# Fitting a minibinder to a MarR-type helix-turn-helix protein

A site that mixes oily and charged side chains poses a double problem. A binder must cover the leucines, methionines and aromatic rings, yet leave nearby charged groups with either a partner or access to water. The target here, an HTH marR-type domain-containing protein from Oscillospiraceae, offers such a surface, mostly on helices.

Target sequence: MTVWKRGSLLQQEQKKRLLEVLRSLKKNRPVLRTPGLSQNEFFLLYHMREHLHRQGEDSMRIGDLHHCTHTSLPAVSQSLGVLEAKGFVVRSTDPGDRRSVKVSLTKEGDEAIETALEKARNFLNRLENKLGAENMEQLITLMEQLSEALDALWEEDAGERRNEWTAKKERQP

Starting binder, 77 residues: MSPSSRSLLAAAFIVSAYLAQPFDDEQEDEIEEALESFLTSDDDDEALEALRRFLESTGVLEILRRWMRMMINIYRQ

Modelled complex:
Amino acid sequence: MTVWKRGSLLQQEQKKRLLEVLRSLKKNRPVLRTPGLSQNEFFLLYHMREHLHRQGEDSMRIGDLHHCTHTSLPAVSQSLGVLEAKGFVVRSTDPGDRRSVKVSLTKEGDEAIETALEKARNFLNRLENKLGAENMEQLITLMEQLSEALDALWEEDAGERRNEWTAKKERQP
Amino acid sequence: MSPSSRSLLAAAFIVSAYLAQPFDDEQEDEIEEALESFLTSDDDDEALEALRRFLESTGVLEILRRWMRMMINIYRQ
């Protein structure tokens, strides 16, 4: 990949500044505090509830949650164990398919995610008050653009690997 | 150097450091180590390849994208 190998990607001064920012953010980590939920648990419950709502269902397979969150099956299973111990989710086997583990949200789990969502909204509202509405909207827009840029770079990277393999096969008459 | 590649790395760095909320402590340590190794390396080619392998094997970028989209959705609600 010629672009990736054309000398330094960042100037030394830029590298120094990024490292200082990383150290500062780590030191003053702006952790979104949600009562009774770790960040992974909040992330998992959010996507679980969104999936159940979108599908109009009361339970879902662990495999669906693995895909929704892009989190490994072992990590999803471990987090579900913690959530089940807290009484926020219930695991069950499908009577018609004992190999399929289903998960559902309890009333306590639903209340926990609602409380966490309110805390997240309050945090974002306070951030908006500090930044101003115009700056906050610009931040959200840049986050959307960043998400699209990350998708595009991922596709470029996958396409280059696929194209190298395809070009090699096509040169063999 | 492509502007998209530098923008991706800077954004992943900032998002990982600021919004490293979706990762457990072990994942955060791995991400921070990978980013610091990349930023402090004198050999850009090896550092870039190591970071690339880390990002591909862990799915960090996709997790970060989904976390960002979640926060955007919460804000716009």

All structures and binding outcomes here come from computer prediction, not from experiment. Each design mutates the best binder so far, called the working design, and is compared with it.

## Design 1: Arg76 to Asn

Changing binder Arg76 to Asn is expected to give a weaker binder. Near the end of helix 4, the arginine forms salt bridges with target Glu137 and Glu144. Asparagine is shorter and neutral, so losing those charge pairs is a likely cause, although the mutant cannot be placed reliably on the target. The working design stays.

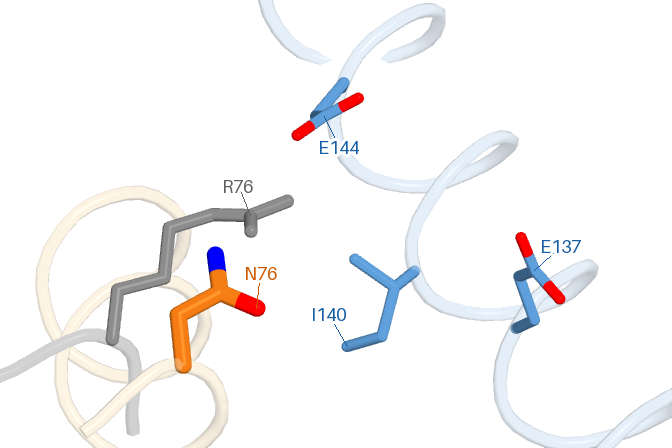
Binder Arg76 (old side chain, gray) to Asn (new, orange), with target Glu137, Ile140 and Glu144 in blue. The close-ups each come from a single predicted structure, whose polar contacts are dashed; the discussion ignores those that don't recur across predictions.

## Design 2: Ser41 to Trp and Ile63 to Arg

With binder Ser41 changed to Trp and Ile63 to Arg, predicted affinity is about the same. Loop position 41 keeps its backbone hydrogen bond to target Lys15. In helix 4, Arg63 still lies against target His70 and adds a hydrogen bond to target Asn40. However, the binder shifts and loses packing on target Leu18, Leu25 and Ser147, perhaps cancelling the gain. Neither mutation is kept.

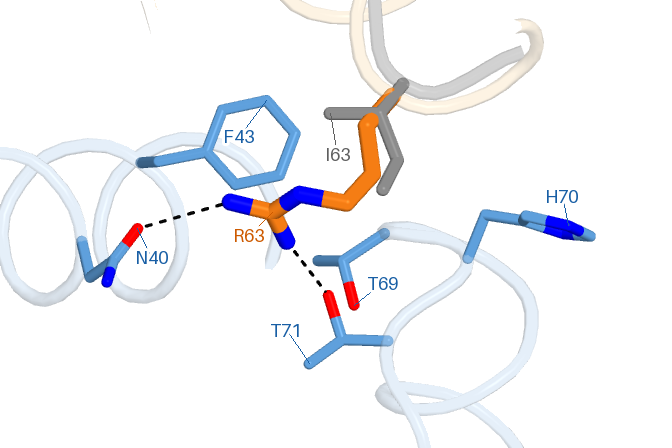
Binder Ile63 to Arg, with target Asn40, Phe43 and His70.

## Design 3: Ile74 to His and Tyr75 to Met

The binder carrying Ile74 to His and Tyr75 to Met underperforms in silico and is set aside. In helix 4, Ile74 nestles among target Leu117, Ala120, Arg121 and Leu124. Tyr75 covers target Leu124, Met136 and Ile140 and hydrogen-bonds to Glu128. Histidine brings polarity to a largely oily patch, while methionine lacks the ring and hydroxyl. Either could be responsible, and the mutant's binding geometry is uncertain.

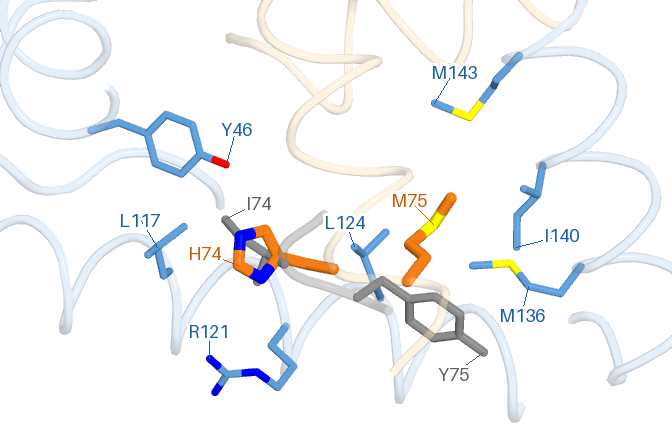
Binder Ile74 to His and Tyr75 to Met, with target Leu117, Leu124, Met136 and Ile140.

## Design 4: Leu61 to Val and Gln77 to Tyr

Mutating binder Leu61 to Val and Gln77 to Tyr is expected to hurt. Leu61, in helix 4, rests on target Leu150, and the terminal Gln77 hydrogen-bonds to target Arg121. Valine has less reach and tyrosine replaces the amide with a bulky ring, but no dependable complex emerges to show which matters. Both are discarded.

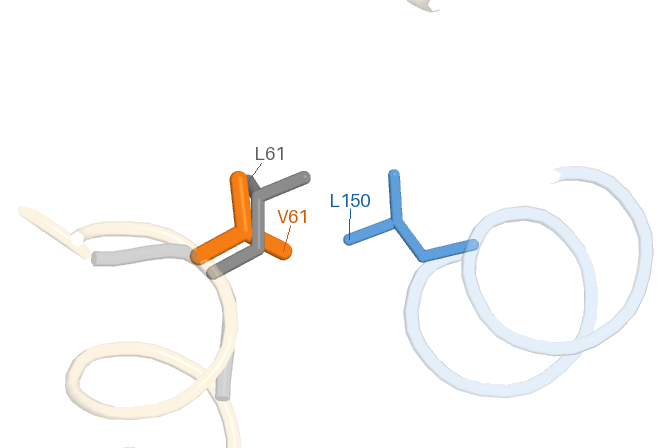
Binder Leu61 to Val, beside target Leu150.

## Design 5: Phe13 to Ile

Binder Phe13 to Ile leaves expected affinity essentially unchanged. Neither side chain at this helix 1 position touches the target consistently. The binder moves, bringing its Ala12 onto target Leu146 but breaking the hydrogen bond from its Ser41 backbone to target Lys15. Phenylalanine stays.

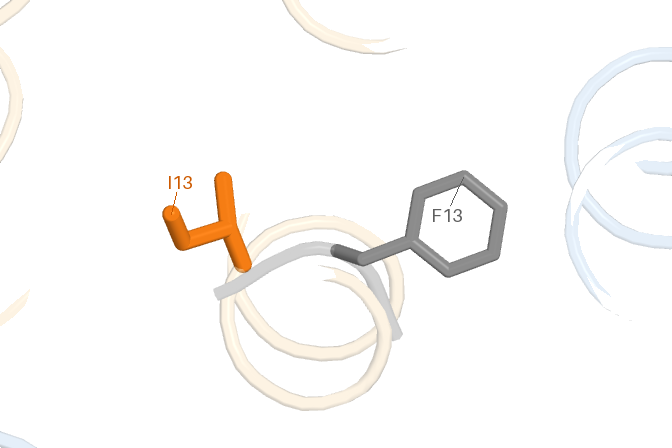
Binder Phe13 to Ile, with the old binder overlaid on the new pose and no target residue close enough to draw.

## Design 6: Glu36 to Pro

When binder Glu36 becomes Pro, the modelled interface deteriorates. The glutamate, in helix 2, packs against target Leu19 and forms a salt bridge with target Arg23. Proline removes the charge and lacks the backbone NH that a helix needs. Both effects may contribute, though the mutant has no well-defined placement. Glutamate is retained.

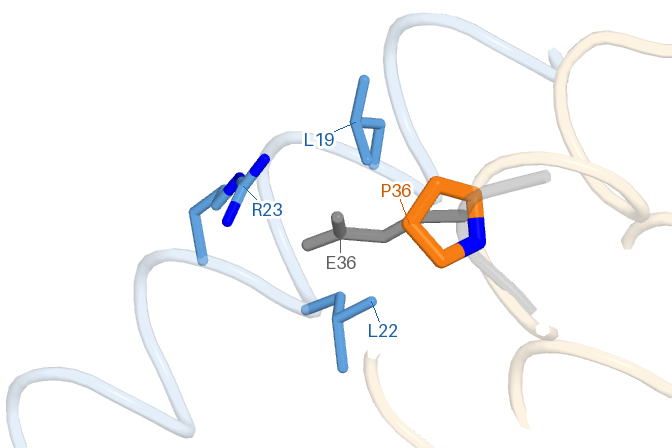
Binder Glu36 to Pro, overlaid on the earlier pose, with target Leu19, Leu22 and Arg23.

## Design 7: Gln21 to Trp and Asn73 to Val

Binder Gln21 to Trp with Asn73 to Val performs on a par with the working design in silico, and is not adopted. The loop glutamine hydrogen-bonds to target Gln39 and the backbone of target Pro30 and Leu32, whereas tryptophan only grazes Gln39. Position 73, in helix 4, just brushes target Tyr46 either way. The lost bonds may be dispensable, or offset by helix 4 contacts that rearrange, including binder Leu61 meeting target Trp154.

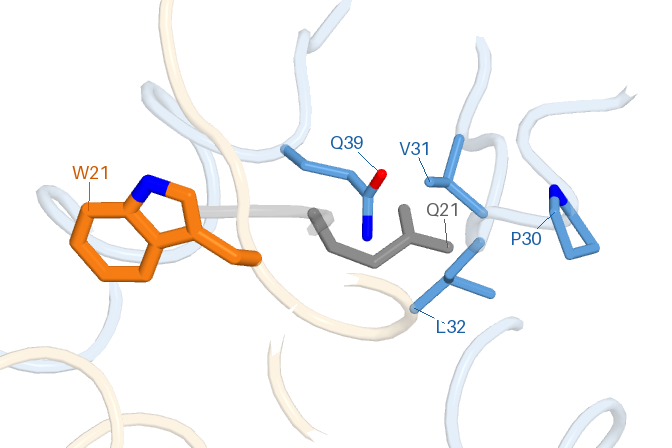
Binder Gln21 to Trp, with target Pro30, Leu32 and Gln39.

## Design 8: Trp67 to Phe

Replacing binder Trp67 with Phe is expected to reduce affinity. The tryptophan projects from helix 4 onto target Phe43. Phenylalanine is also aromatic, so the larger indole or its NH may matter, but the predicted complex is too uncertain to tell. Tryptophan stays.

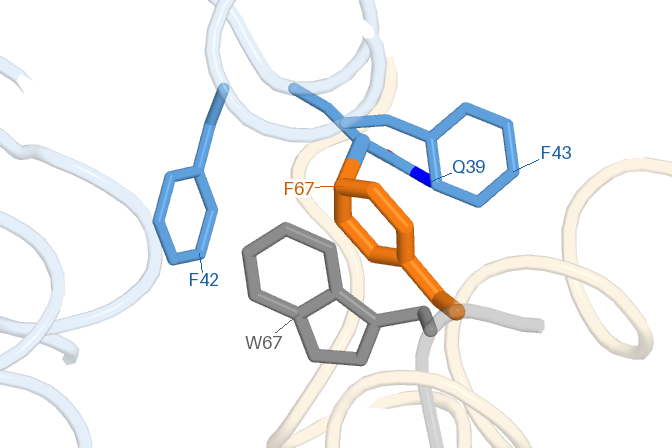
Binder Trp67 to Phe, with target Gln39, Phe42 and Phe43.

## Design 9: Glu56 to Tyr

Binder Glu56 to Tyr makes little difference to predicted binding. The helix 3 glutamate pairs with target Arg161 but sits near the like charge of target Asp157. Tyrosine packs on Asp157 and removes attraction and repulsion together, plausibly an even trade. The mutation is dropped.

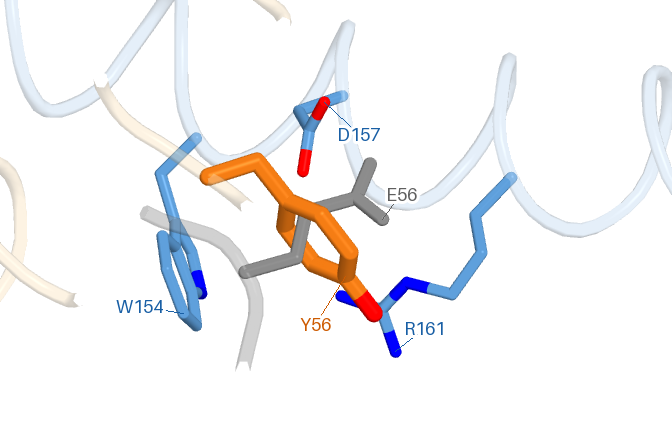
Binder Glu56 to Tyr, with target Trp154, Asp157 and Arg161.

## Design 10: Met70 to Trp and Tyr75 to Ile

Met70 to Trp together with Tyr75 to Ile is expected to make a weaker binder, so neither is carried forward. Binder Met70, in helix 4, fits its flexible chain against target Phe42, Phe43 and Tyr46, where a rigid indole might crowd. Isoleucine at 75, like methionine earlier, cannot supply the hydrogen bond to target Glu128. No trustworthy binding mode is found, and the two effects cannot be separated.

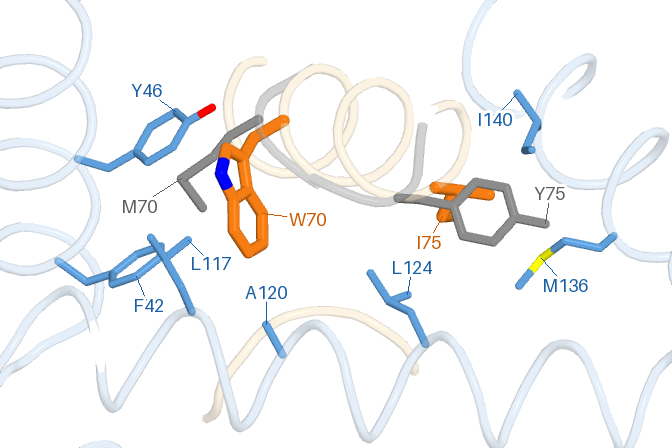
Binder Met70 to Trp and Tyr75 to Ile, with target Phe42, Tyr46, Leu124 and Ile140.

## Design 11: Leu48 to Ala and Arg66 to Asn

The modelled interface holds roughly level when binder Leu48 becomes Ala and Arg66 becomes Asn. Position 48, in helix 3, makes no lasting target contact. Arg66, in helix 4, lies along target Phe43, Cys68, Thr69 and His70 and hydrogen-bonds to the Cys68 backbone. Asparagine keeps the Phe43 contact and bonds to the Thr69 backbone instead, which may be enough. The working design is unchanged.

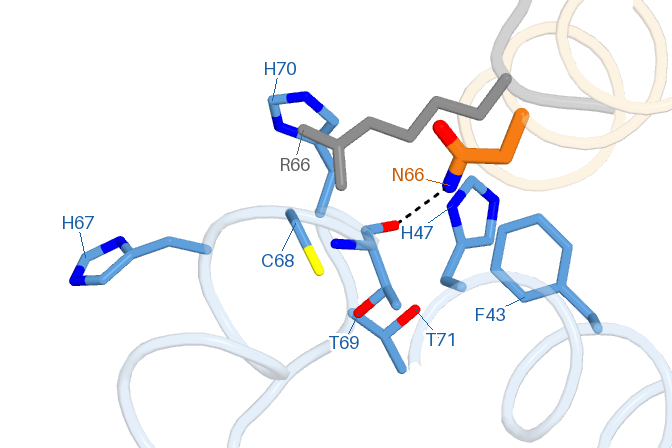
Binder Arg66 to Asn, with target Phe43, Cys68, Thr69 and His70.

## Design 12: Leu48 to Phe

Binder Leu48 to Phe is expected neither to help nor to hurt appreciably. The ring only skims target Asp157, while binder Ala12 gains contact with target Leu146. Position 48 appears too peripheral for size to matter much, and leucine stays.

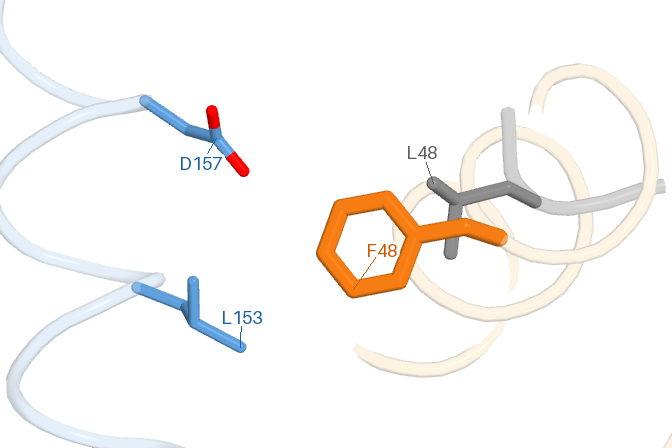
Binder Leu48 to Phe, with the old binder overlaid on the new pose, near target Leu153 and Asp157.

## Design 13: Phe38 to Tyr and Asp42 to Glu

The binder with Phe38 to Tyr and Asp42 to Glu outperforms in silico and becomes the working design. Phe38, in helix 2, has no regular target contact, but Tyr38 packs on target Lys15 and hydrogen-bonds to it through the backbone. Loop position 42 remains out of contact. The binder also shifts: its Ser4 and Ser5 bond to target Gln11 and its Met1 meets target Leu153, while its Met68 leaves target Leu146 and Ser147. This reseating may explain the gain, which cannot be assigned to either mutation alone.

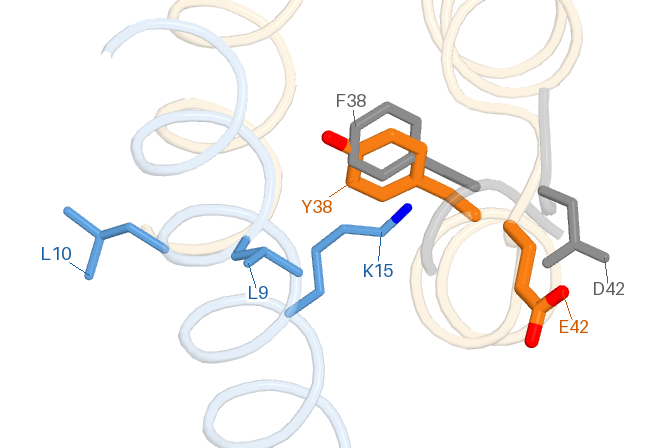
Binder Phe38 to Tyr and Asp42 to Glu, with target Leu9, Leu10 and Lys15.

## Design 14: Asp44 to Ile and Ile74 to Val

Binder Asp44 to Ile with Ile74 to Val is expected to reduce affinity sharply, and the pair is rejected. The loop aspartate hydrogen-bonds to target Gln12 and forms a salt bridge with target Lys15, neither of which an isoleucine side chain can do. Valine at 74 may underfill the target's oily patch, which now includes Phe42. With the mutant's position unresolved, either or both could be the cause.

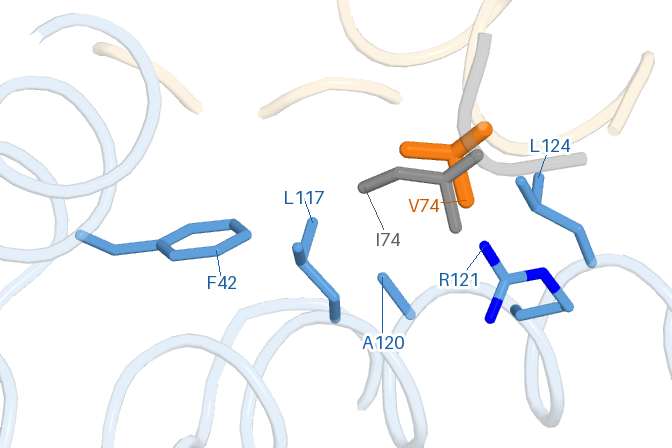
Binder Ile74 to Val, with target Phe42, Leu117, Ala120, Arg121 and Leu124.

## Design 15: Ser7 to Leu and Gln21 to Gly

Changing binder Ser7 to Leu and Gln21 to Gly is expected to enhance affinity, and both are carried forward. In helix 1, leucine reaches target Trp154, where serine had no stable contact, and binder Phe13 now packs on target Met143. Gln21 by now only grazes target Gln39, as does glycine, so little is given up. Added nonpolar packing is a plausible cause, though a more flexible loop could also contribute.

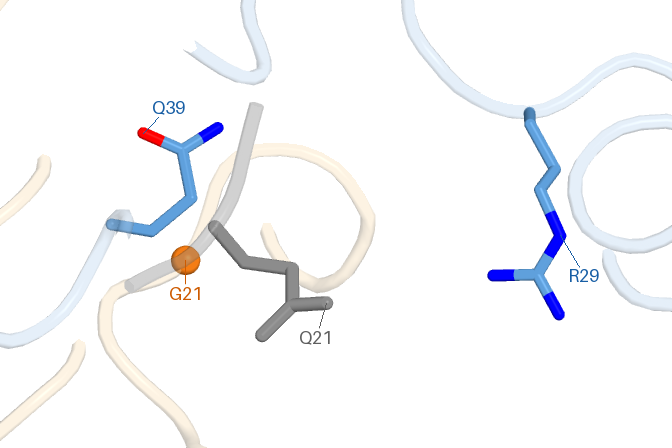
Binder Gln21 to Gly, with target Arg29 and Gln39.

## Design 16: Leu19 to Val

With binder Leu19 changed to Val, the modelled interface improves, and this becomes the working design. Valine preserves the loop's packing on target Leu25 and Pro30 and adds target Arg29. The binder's Gly21 backbone now bonds to target Gln39, and its Asp43 pairs with target Lys15. The shorter side chain may let the loop settle closer, outweighing the lost binder Glu32 salt bridge to target Lys26 and binder Trp67 contact with target Gln39.

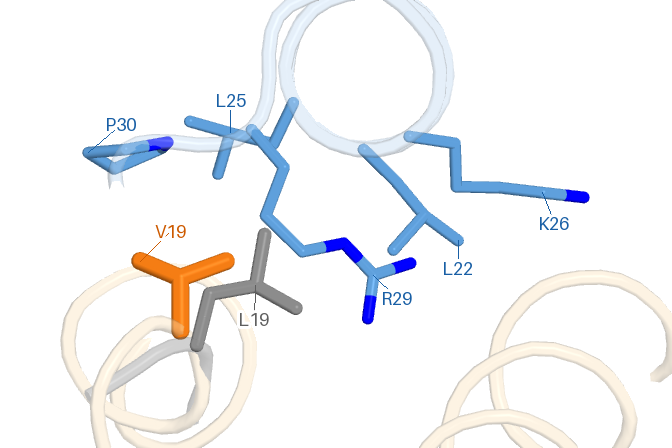
Binder Leu19 to Val, with target Leu25, Arg29 and Pro30.

## The resulting binder

The best design overall carries Ser7 to Leu, Leu19 to Val, Gln21 to Gly, Phe38 to Tyr and Asp42 to Glu. It is expected to be a much stronger binder than the start, and its interface is modelled with confidence.

Final sequence: MSPSSRLLLAAAFIVSAYVAGPFDDEQEDEIEEALESYLTSEDDDEALEALRRFLESTGVLEILRRWMRMMINIYRQ

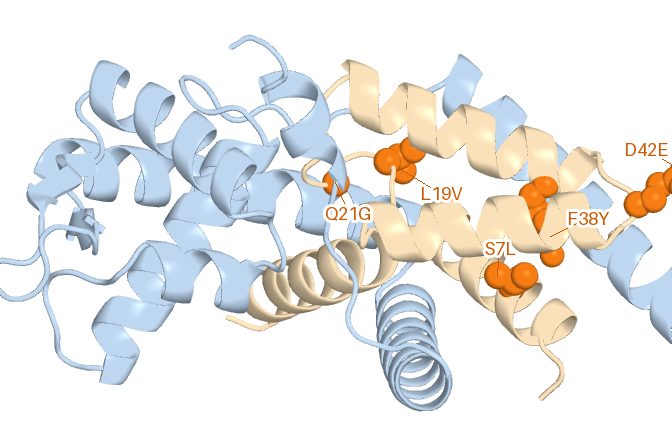
The final complex, with the target pale blue, the binder pale orange and side chains that differ from the start as orange spheres.

## What the target wants

The predictions favor keeping the binder's helix 4 face: large, aromatic Trp67 on target Phe43, and positively charged Arg76 between target Glu137 and Glu144. They also support flexible Met70 on the target's aromatic cluster, nonpolar Ile74 near target Leu117 and Leu124, and Tyr75 with its hydroxyl toward target Glu128, although these were changed only in pairs.

Elsewhere, they favor helix-compatible, acidic Glu36 facing target Arg23, and compact Val19 against target Leu25 and Pro30. The best model also has binder Leu7 and Leu61 on target Trp154, and surrounds target Lys15 with binder Tyr38, Leu39, Ser41 and Asp43.

Binder positions 21, 48, 56 and 66 appear more tolerant. The changes to avoid, on these predictions, are proline within helix 2, removal of the charge at 76, and shrinking or adding polarity to the side chains that fill the target's oily patches.